# Nanobody design against a glyoxalase/fosfomycin resistance/dioxygenase domain protein

The target was a glyoxalase/fosfomycin resistance/dioxygenase domain-containing protein from Actinomycetes.

Target sequence: MPLITKVIARIVVADLDDAIDFYRTLIDTDAVQRFTFAGIDLAGVGPFLLLAGPGADKVADRAATLVVTDLDLVARRVTGGGGVLREGPTASPNGRRLIAEHPDGAVFEYIEQPADRPTGGGESRDATRP

Starting nanobody (VHH), numbered sequentially along the chain: QVQLQESGGGLVQAGGSLRLSCTTSGFNLSGSYLSWFRQAPGEEREFVGAIKWDDGTTDYADSVKGRFTISRDNAKNTFYLQMNSLKTEDTAVYYCAKHDDDHLLLLVLYPDYWGQGTQVTVSS

A model of the two together, with the target as the first chain:
Amino acid sequence: MPLITKVIARIVVADLDDAIDFYRTLIDTDAVQRFTFAGIDLAGVGPFLLLAGPGADKVADRAATLVVTDLDLVARRVTGGGGVLREGPTASPNGRRLIAEHPDGAVFEYIEQPADRPTGGGESRDATRP
Amino acid sequence: QVQLQESGGGLVQAGGSLRLSCTTSGFNLSGSYLSWFRQAPGEEREFVGAIKWDDGTTDYADSVKGRFTISRDNAKNTFYLQMNSLKTEDTAVYYCAKHDDDHLLLLVLYPDYWGQGTQVTVSS
């Protein structure tokens, strides 16, 4: 099983409508999930997460969000290779995350998806299980 | 132990209303975002909306804005999804979810905890 199972490119844009039109055409899709969260305007277009509005600057320095099968391995390889963990790993019984700066200066968000659930876009996790 | 439990799903005709509840137990909800997602068969899970527990601020997907409302009852550690003017396109399994850490809002699409899901079926 590969370490990285999904890549979500994060793109801060000036005009969300114009960006949606470009990315929808680029990958030939009509499937756009547009929403707000914490004052940020967002749109999901395939592997792209487009961000606009005043709150987007808080996360503008992240290149991508990477879904992984083994967050401890990520942490060991990043730090062993000369990178730095900016945040986390955050301990959680149902999922873990970290933010890493790679040795080249690139910053990524990492999300661990438990192996007991399919990775097809937001499968449920039973919160009653340890 | 921590739990999220949805209730209130069912069969409803188009144009109708349903209210979903999500009861939380074993969590410290301070600083948390609580959210609703849905998933139709063969589709990716879709964000529906969220509420910041501390101040009640809400966010919605454009597809449900104006029809769905999220609210909370602090005394019961429960939050709700009121669904009005339902459409057949709203047919899905609805999940409630909790984000442990709203720091930088990094992981909006990947909450830390999910409920089991409740089926909503909207018939024409």
């Amino acid at each position: 099983m590969p370490l990285i199972t999904k890549v979500i490119a994060r793109i801060v844009v000036a005009d969300l409508d114009d960006a949606i039109d470009f990315y929808r055409t680029l990958i030939d899709t009509d499937a756009v999930q547009r929403f707000t969260f914490a004052g940020i305007d967002l749109a999901g277009v395939g592997p792209f997460l487009l961000l606009a509005g005043p709150g987007a600057d808080k996360v503008a320095d992240r290149a991508a969000t990477l879904v992984v099968t083994d967050l401890d391995l990520v942490a060991r390889r990043v730090t062993g290779g000369g990178g730095v963990l900016r945040e986390g790993p955050t301990a959680s019984p149902n999922g873990r995350r970290l933010i890493a700066e790679h040795p080249d200066g690139a910053v990524f968000e990492y999300i661990e998806q438990p192996a007991d659930r399919p990775t097809g876009g937001g499968e449920s996790r039973d919160a009653t299980r340890p | 132990q921590v739990q999220l439990q949805e209730s209130g799903g069912g069969l409803v005709q188009a144009g109708g209303s349903l209210r979903l509840s999500c009861t939380t137990s074993g969590f410290n909800l301070s600083g948390s975002y609580l959210s609703w997602f849905r998933q139709a068969p063969g589709e990716e899970r879709e964000f529906v909306g969220a509420i910041k527990w501390d101040d009640g601020t809400t966010d919605y997907a454009d597809s449900v804005k104006g029809r769905f409302t999220i609210s909370r009852d602090n005394a019961k550690n429960t939050f709700y999804l009121q669904m009005n003017s339902l459409k057949t396109e709203d047919t899905a399994v609805y999940y409630c979810a909790k984000h442990d850490d709203d720091h930088l809002l990094l992981l909006v699409l990947y909450p830390d905890y999910w409920g089991q899901g409740t089926q909503v079926t909207v018939s024409s």

All structures and binding outcomes here are computed predictions, with no affinity measurements behind them.

## 1. D112->T

The change D112->T, in the binder's CDR3, was predicted to leave the stability of the complex about the same. The aspartate had formed a salt bridge with target R97, whereas the threonine hydrogen-bonded through its backbone to target S92. Either the new bond made up for the loss, or a salt bridge from this position was worth little. The starting design remained the baseline.

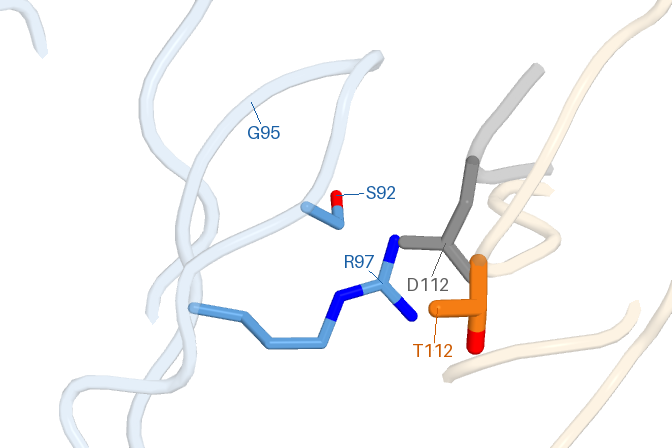
D112->T with the old side chain in gray, the new one in orange and target S92, G95 and R97 in blue. Each close-up shows one of several predicted models, with close polar atoms joined by dashes; the discussion ignores those that don't recur across predictions.

## 2. D112->G

D112->G, at the same CDR3 position, was predicted to stabilize the complex. In place of the salt bridge, the glycine backbone hydrogen-bonded to target S92 and to the backbone of target N94. The pose shifted, and binder D100 took over the pairing with target R97, while binder L106 lost contact with target E109. Glycine's small size and backbone freedom may have let the loop settle without leaving the arginine unpaired. This mutant became the baseline.

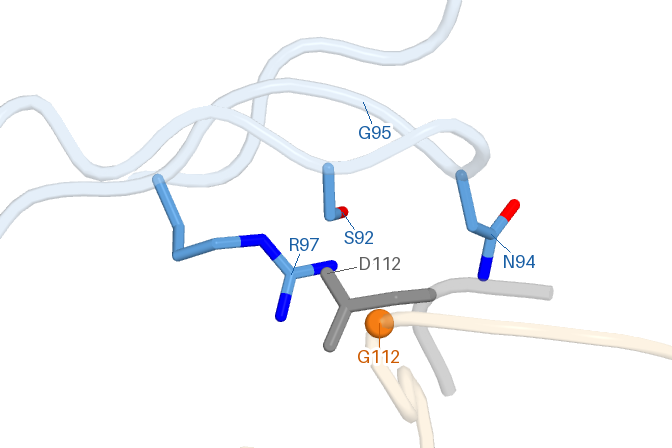
D112->G beside target S92, N94, G95 and R97.

## 3. Y33->F

In CDR1, Y33->F was predicted to destabilize the complex severely. The tyrosine had rested against target F37 and A38, and the mutant could not be placed reliably on the target. Only a hydroxyl was removed, and no hydrogen bond to the target had been seen for it, so the contacts did not explain so large a loss.

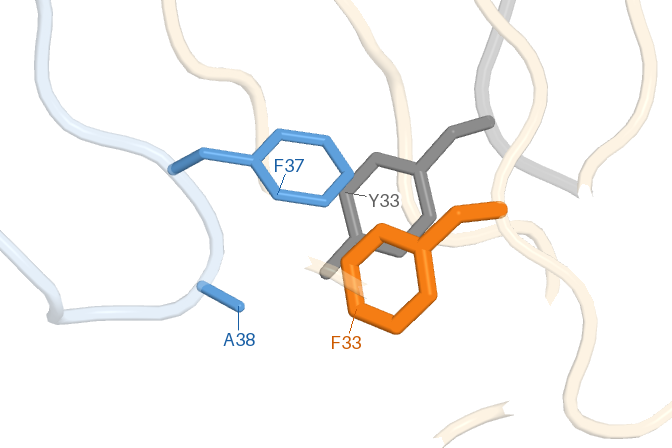
Y33->F next to target F37 and A38.

## 4. Y113->D

A large destabilization was predicted for Y113->D in CDR3. The tyrosine had lain against target P93, and with aspartate no dependable binding pose emerged. Aromatic rings pack well on proline, and a short, charged side chain was probably unable to cover the same nonpolar surface.

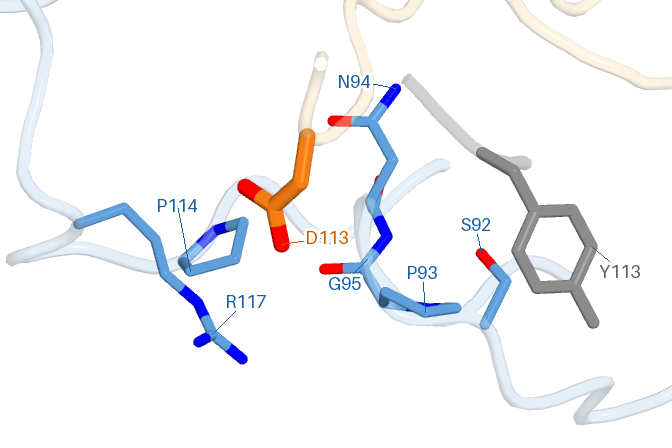
Y113->D laid onto the baseline pose, with target S92, P93, N94 and G95.

## 5. L107->Y

The CDR3 change L107->Y stabilized the predicted complex. In the baseline, leucine touched target R97 and E109; tyrosine kept both and also reached target I111. As the pose shifted, binder H103 met target I99, binder L104 met target F37 and binder L105 met target I40, although the backbone of binder L106 lost its hydrogen bond to target R10. The larger ring appeared to fill its site better and help seat the neighbouring residues. This mutant, carrying both G112 and Y107, became the baseline.

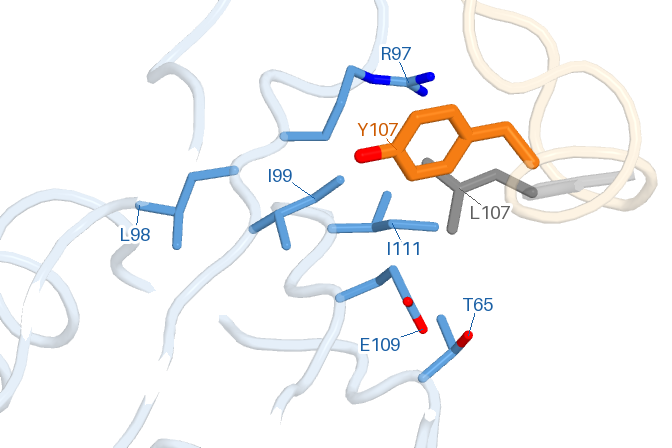
L107->Y among target R97, I99, E109 and I111.

## 6. Y110->F

Y110->F, also in CDR3, was predicted to destabilize the complex. Like tyrosine, phenylalanine sat against target I8, V67 and I111 and bonded through its backbone to target R97, but it touched target T65 instead of Q113. Nearby, the backbone hydrogen bond of binder G112 moved from target S92 to N94. The hydroxyl may have suited the polar rim that the glutamine gave this largely hydrophobic site. Tyrosine was kept.

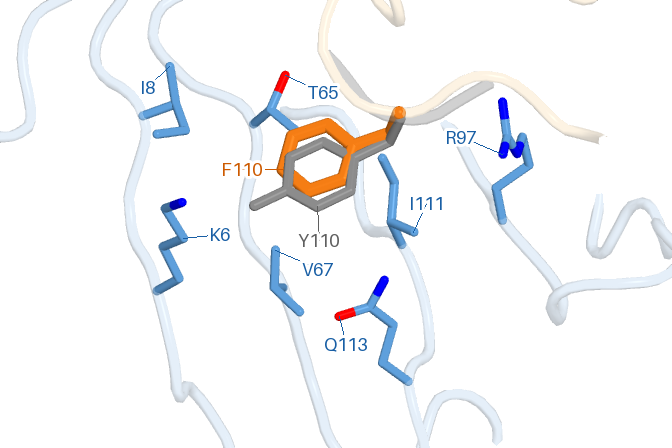
Y110->F with target I8, T65, V67, R97, I111 and Q113.

## 7. L109->D

The prediction for the CDR3 mutant L109->D was a sharply destabilized complex. Leucine had nestled against target F35 and L49, whereas the mutant yielded no trustworthy pose. Burying a carboxylate against those nonpolar side chains would strip it of water without offering a partner, which probably accounted for the result.

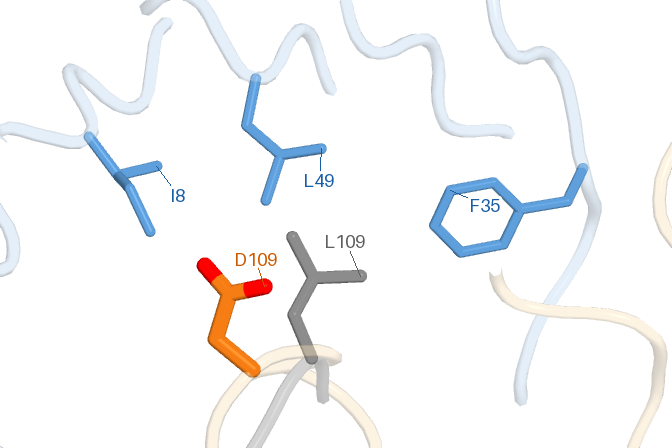
L109->D laid onto the baseline pose, near target I8, F35 and L49.

## 8. G112->E

G112->E returned an acid to this CDR3 position and was predicted to destabilize the complex. The glycine's backbone bond to target S92 gave way to packing against target S92 and R97 and a salt bridge with the arginine. Binder D100 lost its own bridge to that arginine, binder L109 left target L49, and binder L106 replaced H103 against target I99. The glutamate seemed to compete for a charge that was already paired, so it added little while disturbing the loop. Glycine stayed in the baseline.

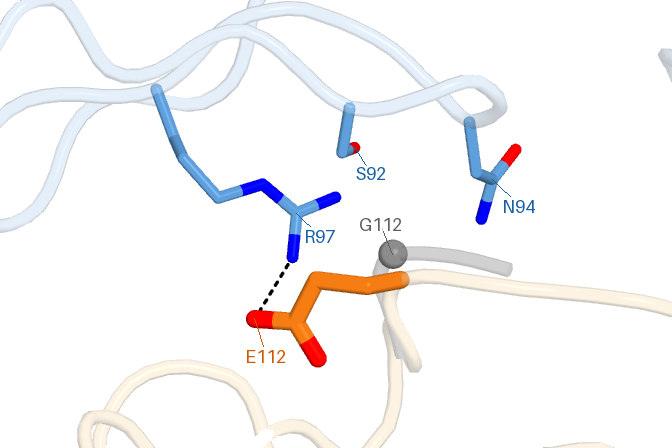
G112->E beside target S92, N94 and R97.

## 9. H103->Y

With H103->Y in CDR3, the modelled complex was destabilized. Both histidine and tyrosine hydrogen-bonded to target E87 and packed against target E87 and I99. The only contact lost lay elsewhere, between binder W114 and target G120, so the local contacts offered no clear reason for the preference for histidine.

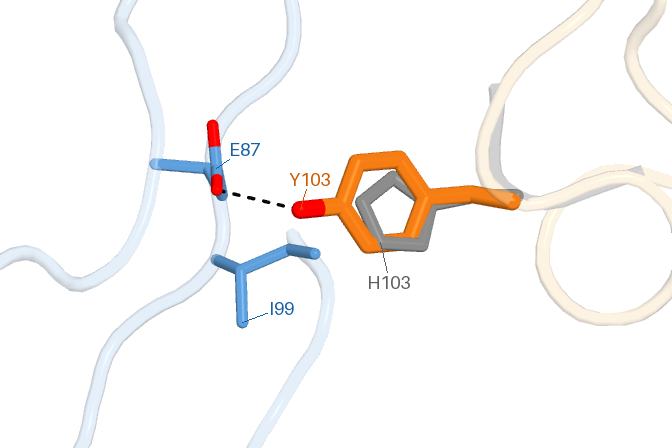
H103->Y next to target E87 and I99.

## 10. Y107->S

Shrinking a CDR3 side chain with Y107->S was predicted to destabilize the complex. The ring had packed against target R97, E109 and I111; serine hydrogen-bonded to the first two and did not reach the third. Binder V108 gained contact with target F35, but binder L109 and W114 parted from target L49 and G120, respectively. Together with the leucine that first occupied this position, the result suggested that broad packing mattered more here than added hydrogen bonds.

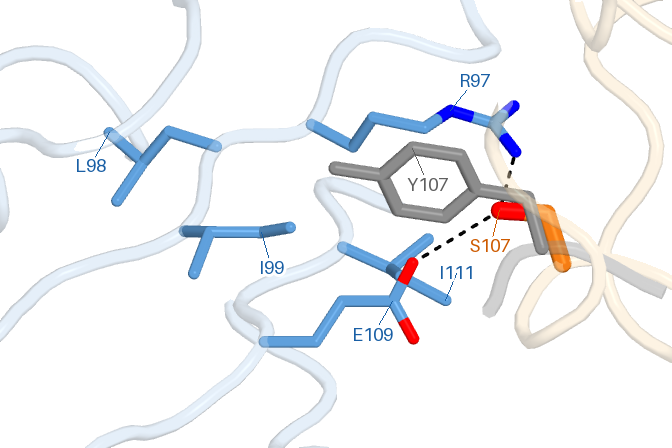
Y107->S among target R97, I99, E109 and I111.

## 11. V108->F

V108->F, in CDR3, was predicted to destabilize the complex greatly. Valine had touched target F37, and phenylalanine touched both target F35 and F37. Binder L105 also reached target F37, but binder L109 lost target L49 and binder W114 lost target G120. The ring may have been too bulky for the space, making its own contacts at the expense of the loop's overall fit.

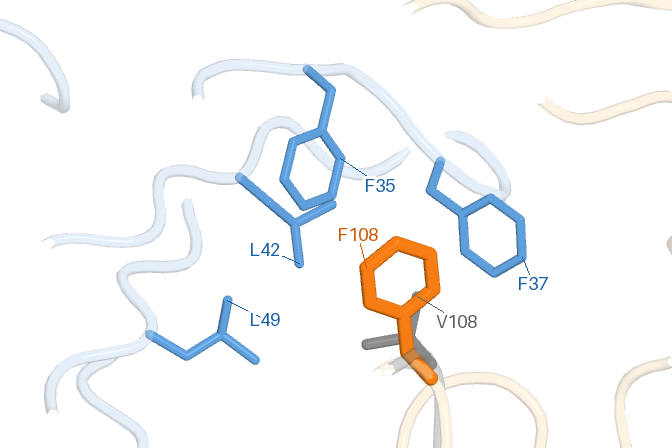
V108->F with target F35, F37, L42 and L49.

## 12. L105->Q

Strong destabilization was predicted for the CDR3 change L105->Q. Glutamine kept the leucine's contact with target I40 and added target V59, both nonpolar partners for a polar amide. Binder D100 traded its salt bridge with target R97 for a hydrogen bond to target S92, and binder H103 stopped packing against target E87 and I99. New contacts from binder V108 to target F35 and binder Y113 to target S92 did not compensate. The leucine probably served as a hydrophobic anchor for the loop.

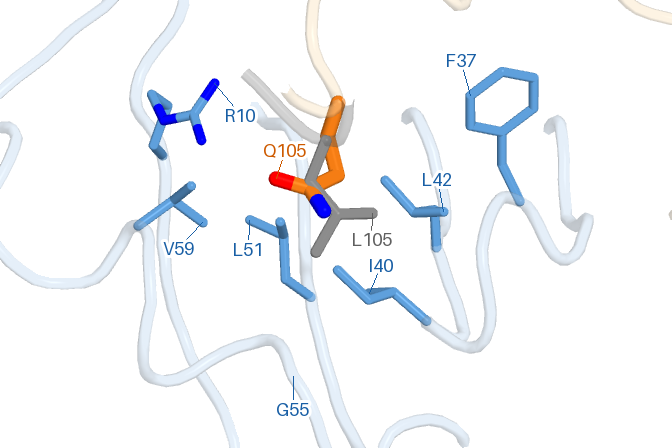
L105->Q near target F37, I40, L42 and V59.

## 13. V108->M

In CDR3, V108->M was predicted to destabilize the complex severely. Where valine had sat against target F37, the methionine mutant had no reliable pose to inspect. Methionine and phenylalanine are both hydrophobic, so their shared outcome suggested that this position needed valine's compact, branched shape as well as its nonpolar character.

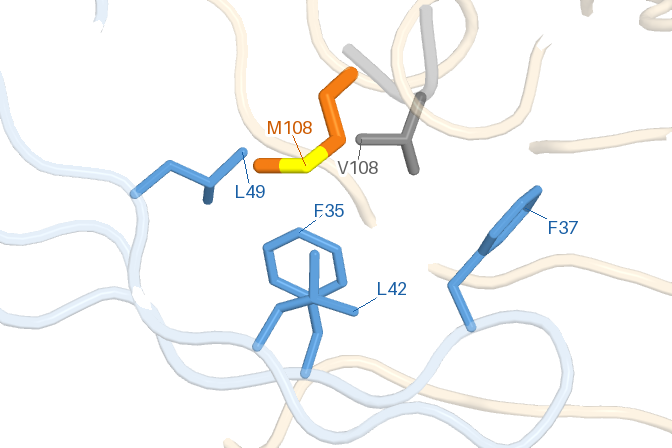
V108->M laid onto the baseline pose, with target F35, F37, L42 and L49.

## 14. P111->R

The CDR3 mutant P111->R greatly destabilized the predicted complex. Proline had only grazed target N94 and R97, yet without it the binder could not be positioned with confidence. Its role may have been to hold the shape of the loop. Arginine would also have brought bulk and positive charge close to target R97, and this mutant could not separate those effects.

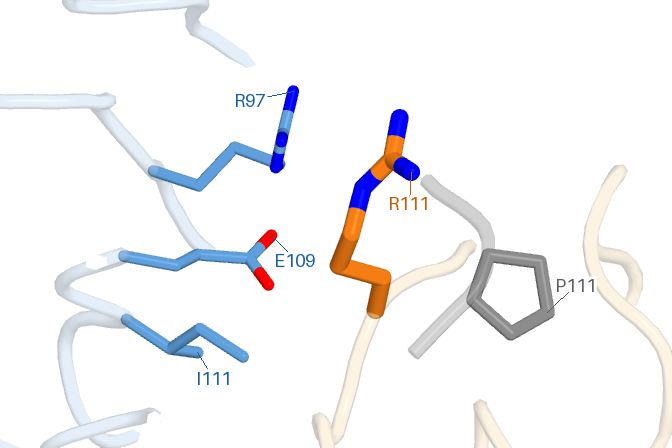
P111->R beside target R97, E109 and I111.

## 15. D100->Q

Removing a CDR3 charge with D100->Q was predicted to destabilize the complex strongly. Glutamine still touched target R97 but could not form the aspartate's salt bridge. The pose shifted: binder L106 lost target V59 and binder L109 lost target F35 and L49, while binder V108 picked up target F35. The charge pair therefore seemed to help keep the loop's hydrophobic residues in place.

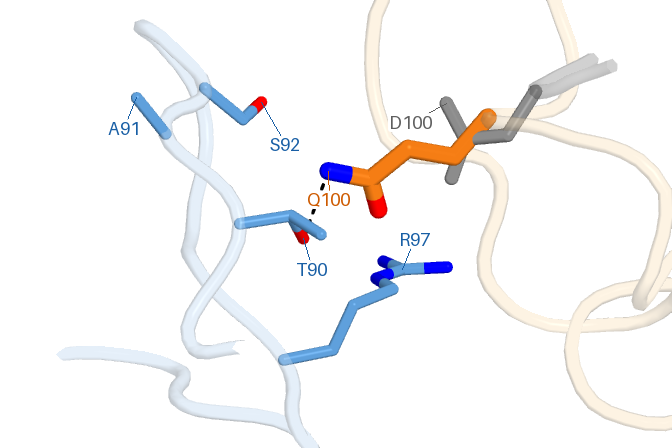
D100->Q with target T90, A91, S92 and R97.

## 16. A50->W

For A50->W in CDR2, the prediction was a heavily destabilized complex. Tryptophan retained the alanine's contact with target F37 and added a hydrogen bond to the backbone of target T36, but the pose moved. Binder Y33 lost target A38, binder F47 lost target F37, and binder D59 lost its hydrogen bond to target T36. In exchange, the backbone of binder F47 bonded to target Q33, and binder V108 met target F35. The large indole probably pried apart surfaces that alanine had allowed to fit closely.

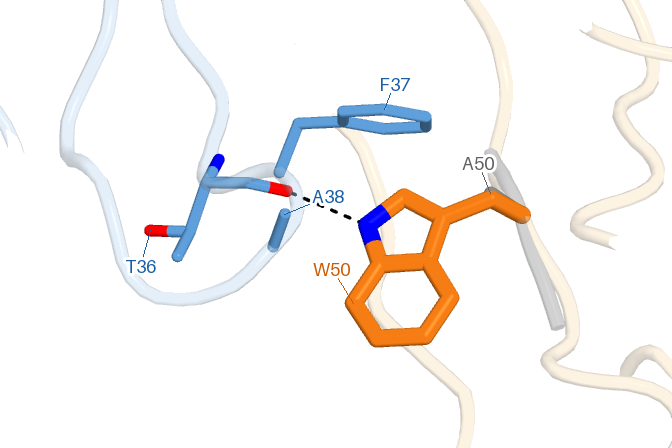
A50->W next to target T36, F37 and A38.

## 17. H99->W

H99->W, near the start of CDR3, was predicted to destabilize the complex by a wide margin. Histidine had been one of the binder residues surrounding target F37, and the mutant gave no credible pose. There was probably too little room for tryptophan in that crowded spot. The baseline was unchanged.

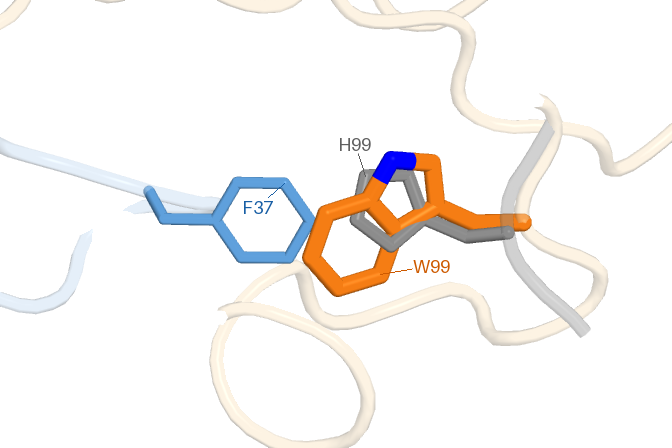
H99->W laid onto the baseline pose, beside target F37.

## Final design

The best design was mutant 5, which carried D112->G + L107->Y and was predicted to form a far more stable complex than the starting nanobody, with a confidently modelled interface.

Final sequence: QVQLQESGGGLVQAGGSLRLSCTTSGFNLSGSYLSWFRQAPGEEREFVGAIKWDDGTTDYADSVKGRFTISRDNAKNTFYLQMNSLKTEDTAVYYCAKHDDDHLLLYVLYPGYWGQGTQVTVSS

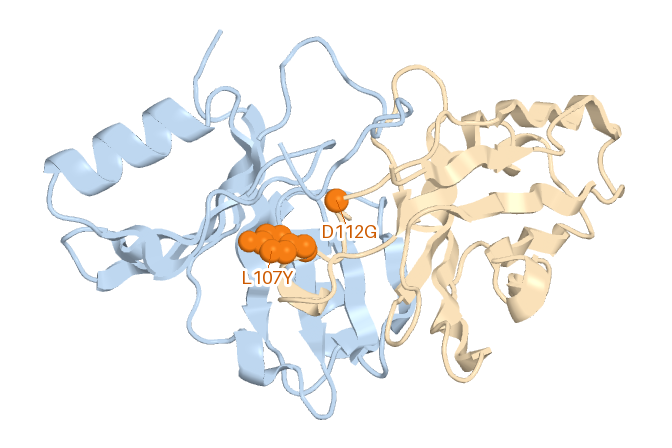
The whole final complex, with the target in pale blue, the binder in pale orange and the changes D112->G + L107->Y as orange spheres.

## What the predictions favored

The modelled interface centred on two regions of the target. One was the hydrophobic surface around target F35 and F37, extending to I40 and L49. Here the predictions favored a close fit from the binder: tyrosine at 33, a small alanine at 50, histidine at 99, a compact valine at 108 and leucines at 105 and 109. Binder F47 and L104 added packing, and binder D59, Y60 and D62 hydrogen-bonded along target R34 to A38, though none of these was varied.

The other region surrounded target R97. It favored an acid at binder position 100 to pair with the arginine, a broad aromatic ring at 107, proline at 111 and glycine at 112. Around it, the preferred binder residues were H103 against target E87 and I99, Y110 against target I8, V67, I111 and Q113, and Y113 against target P93.

The predictions argued against larger side chains at binder positions 50, 99 and 108, polar or charged replacements at 105, 109 and 113, a competing acid at 112, and removal of the tyrosine hydroxyl at 33 or 110. An extra contact at the changed residue was a poor guide on its own, since several mutants gained one while the surrounding interface lost others.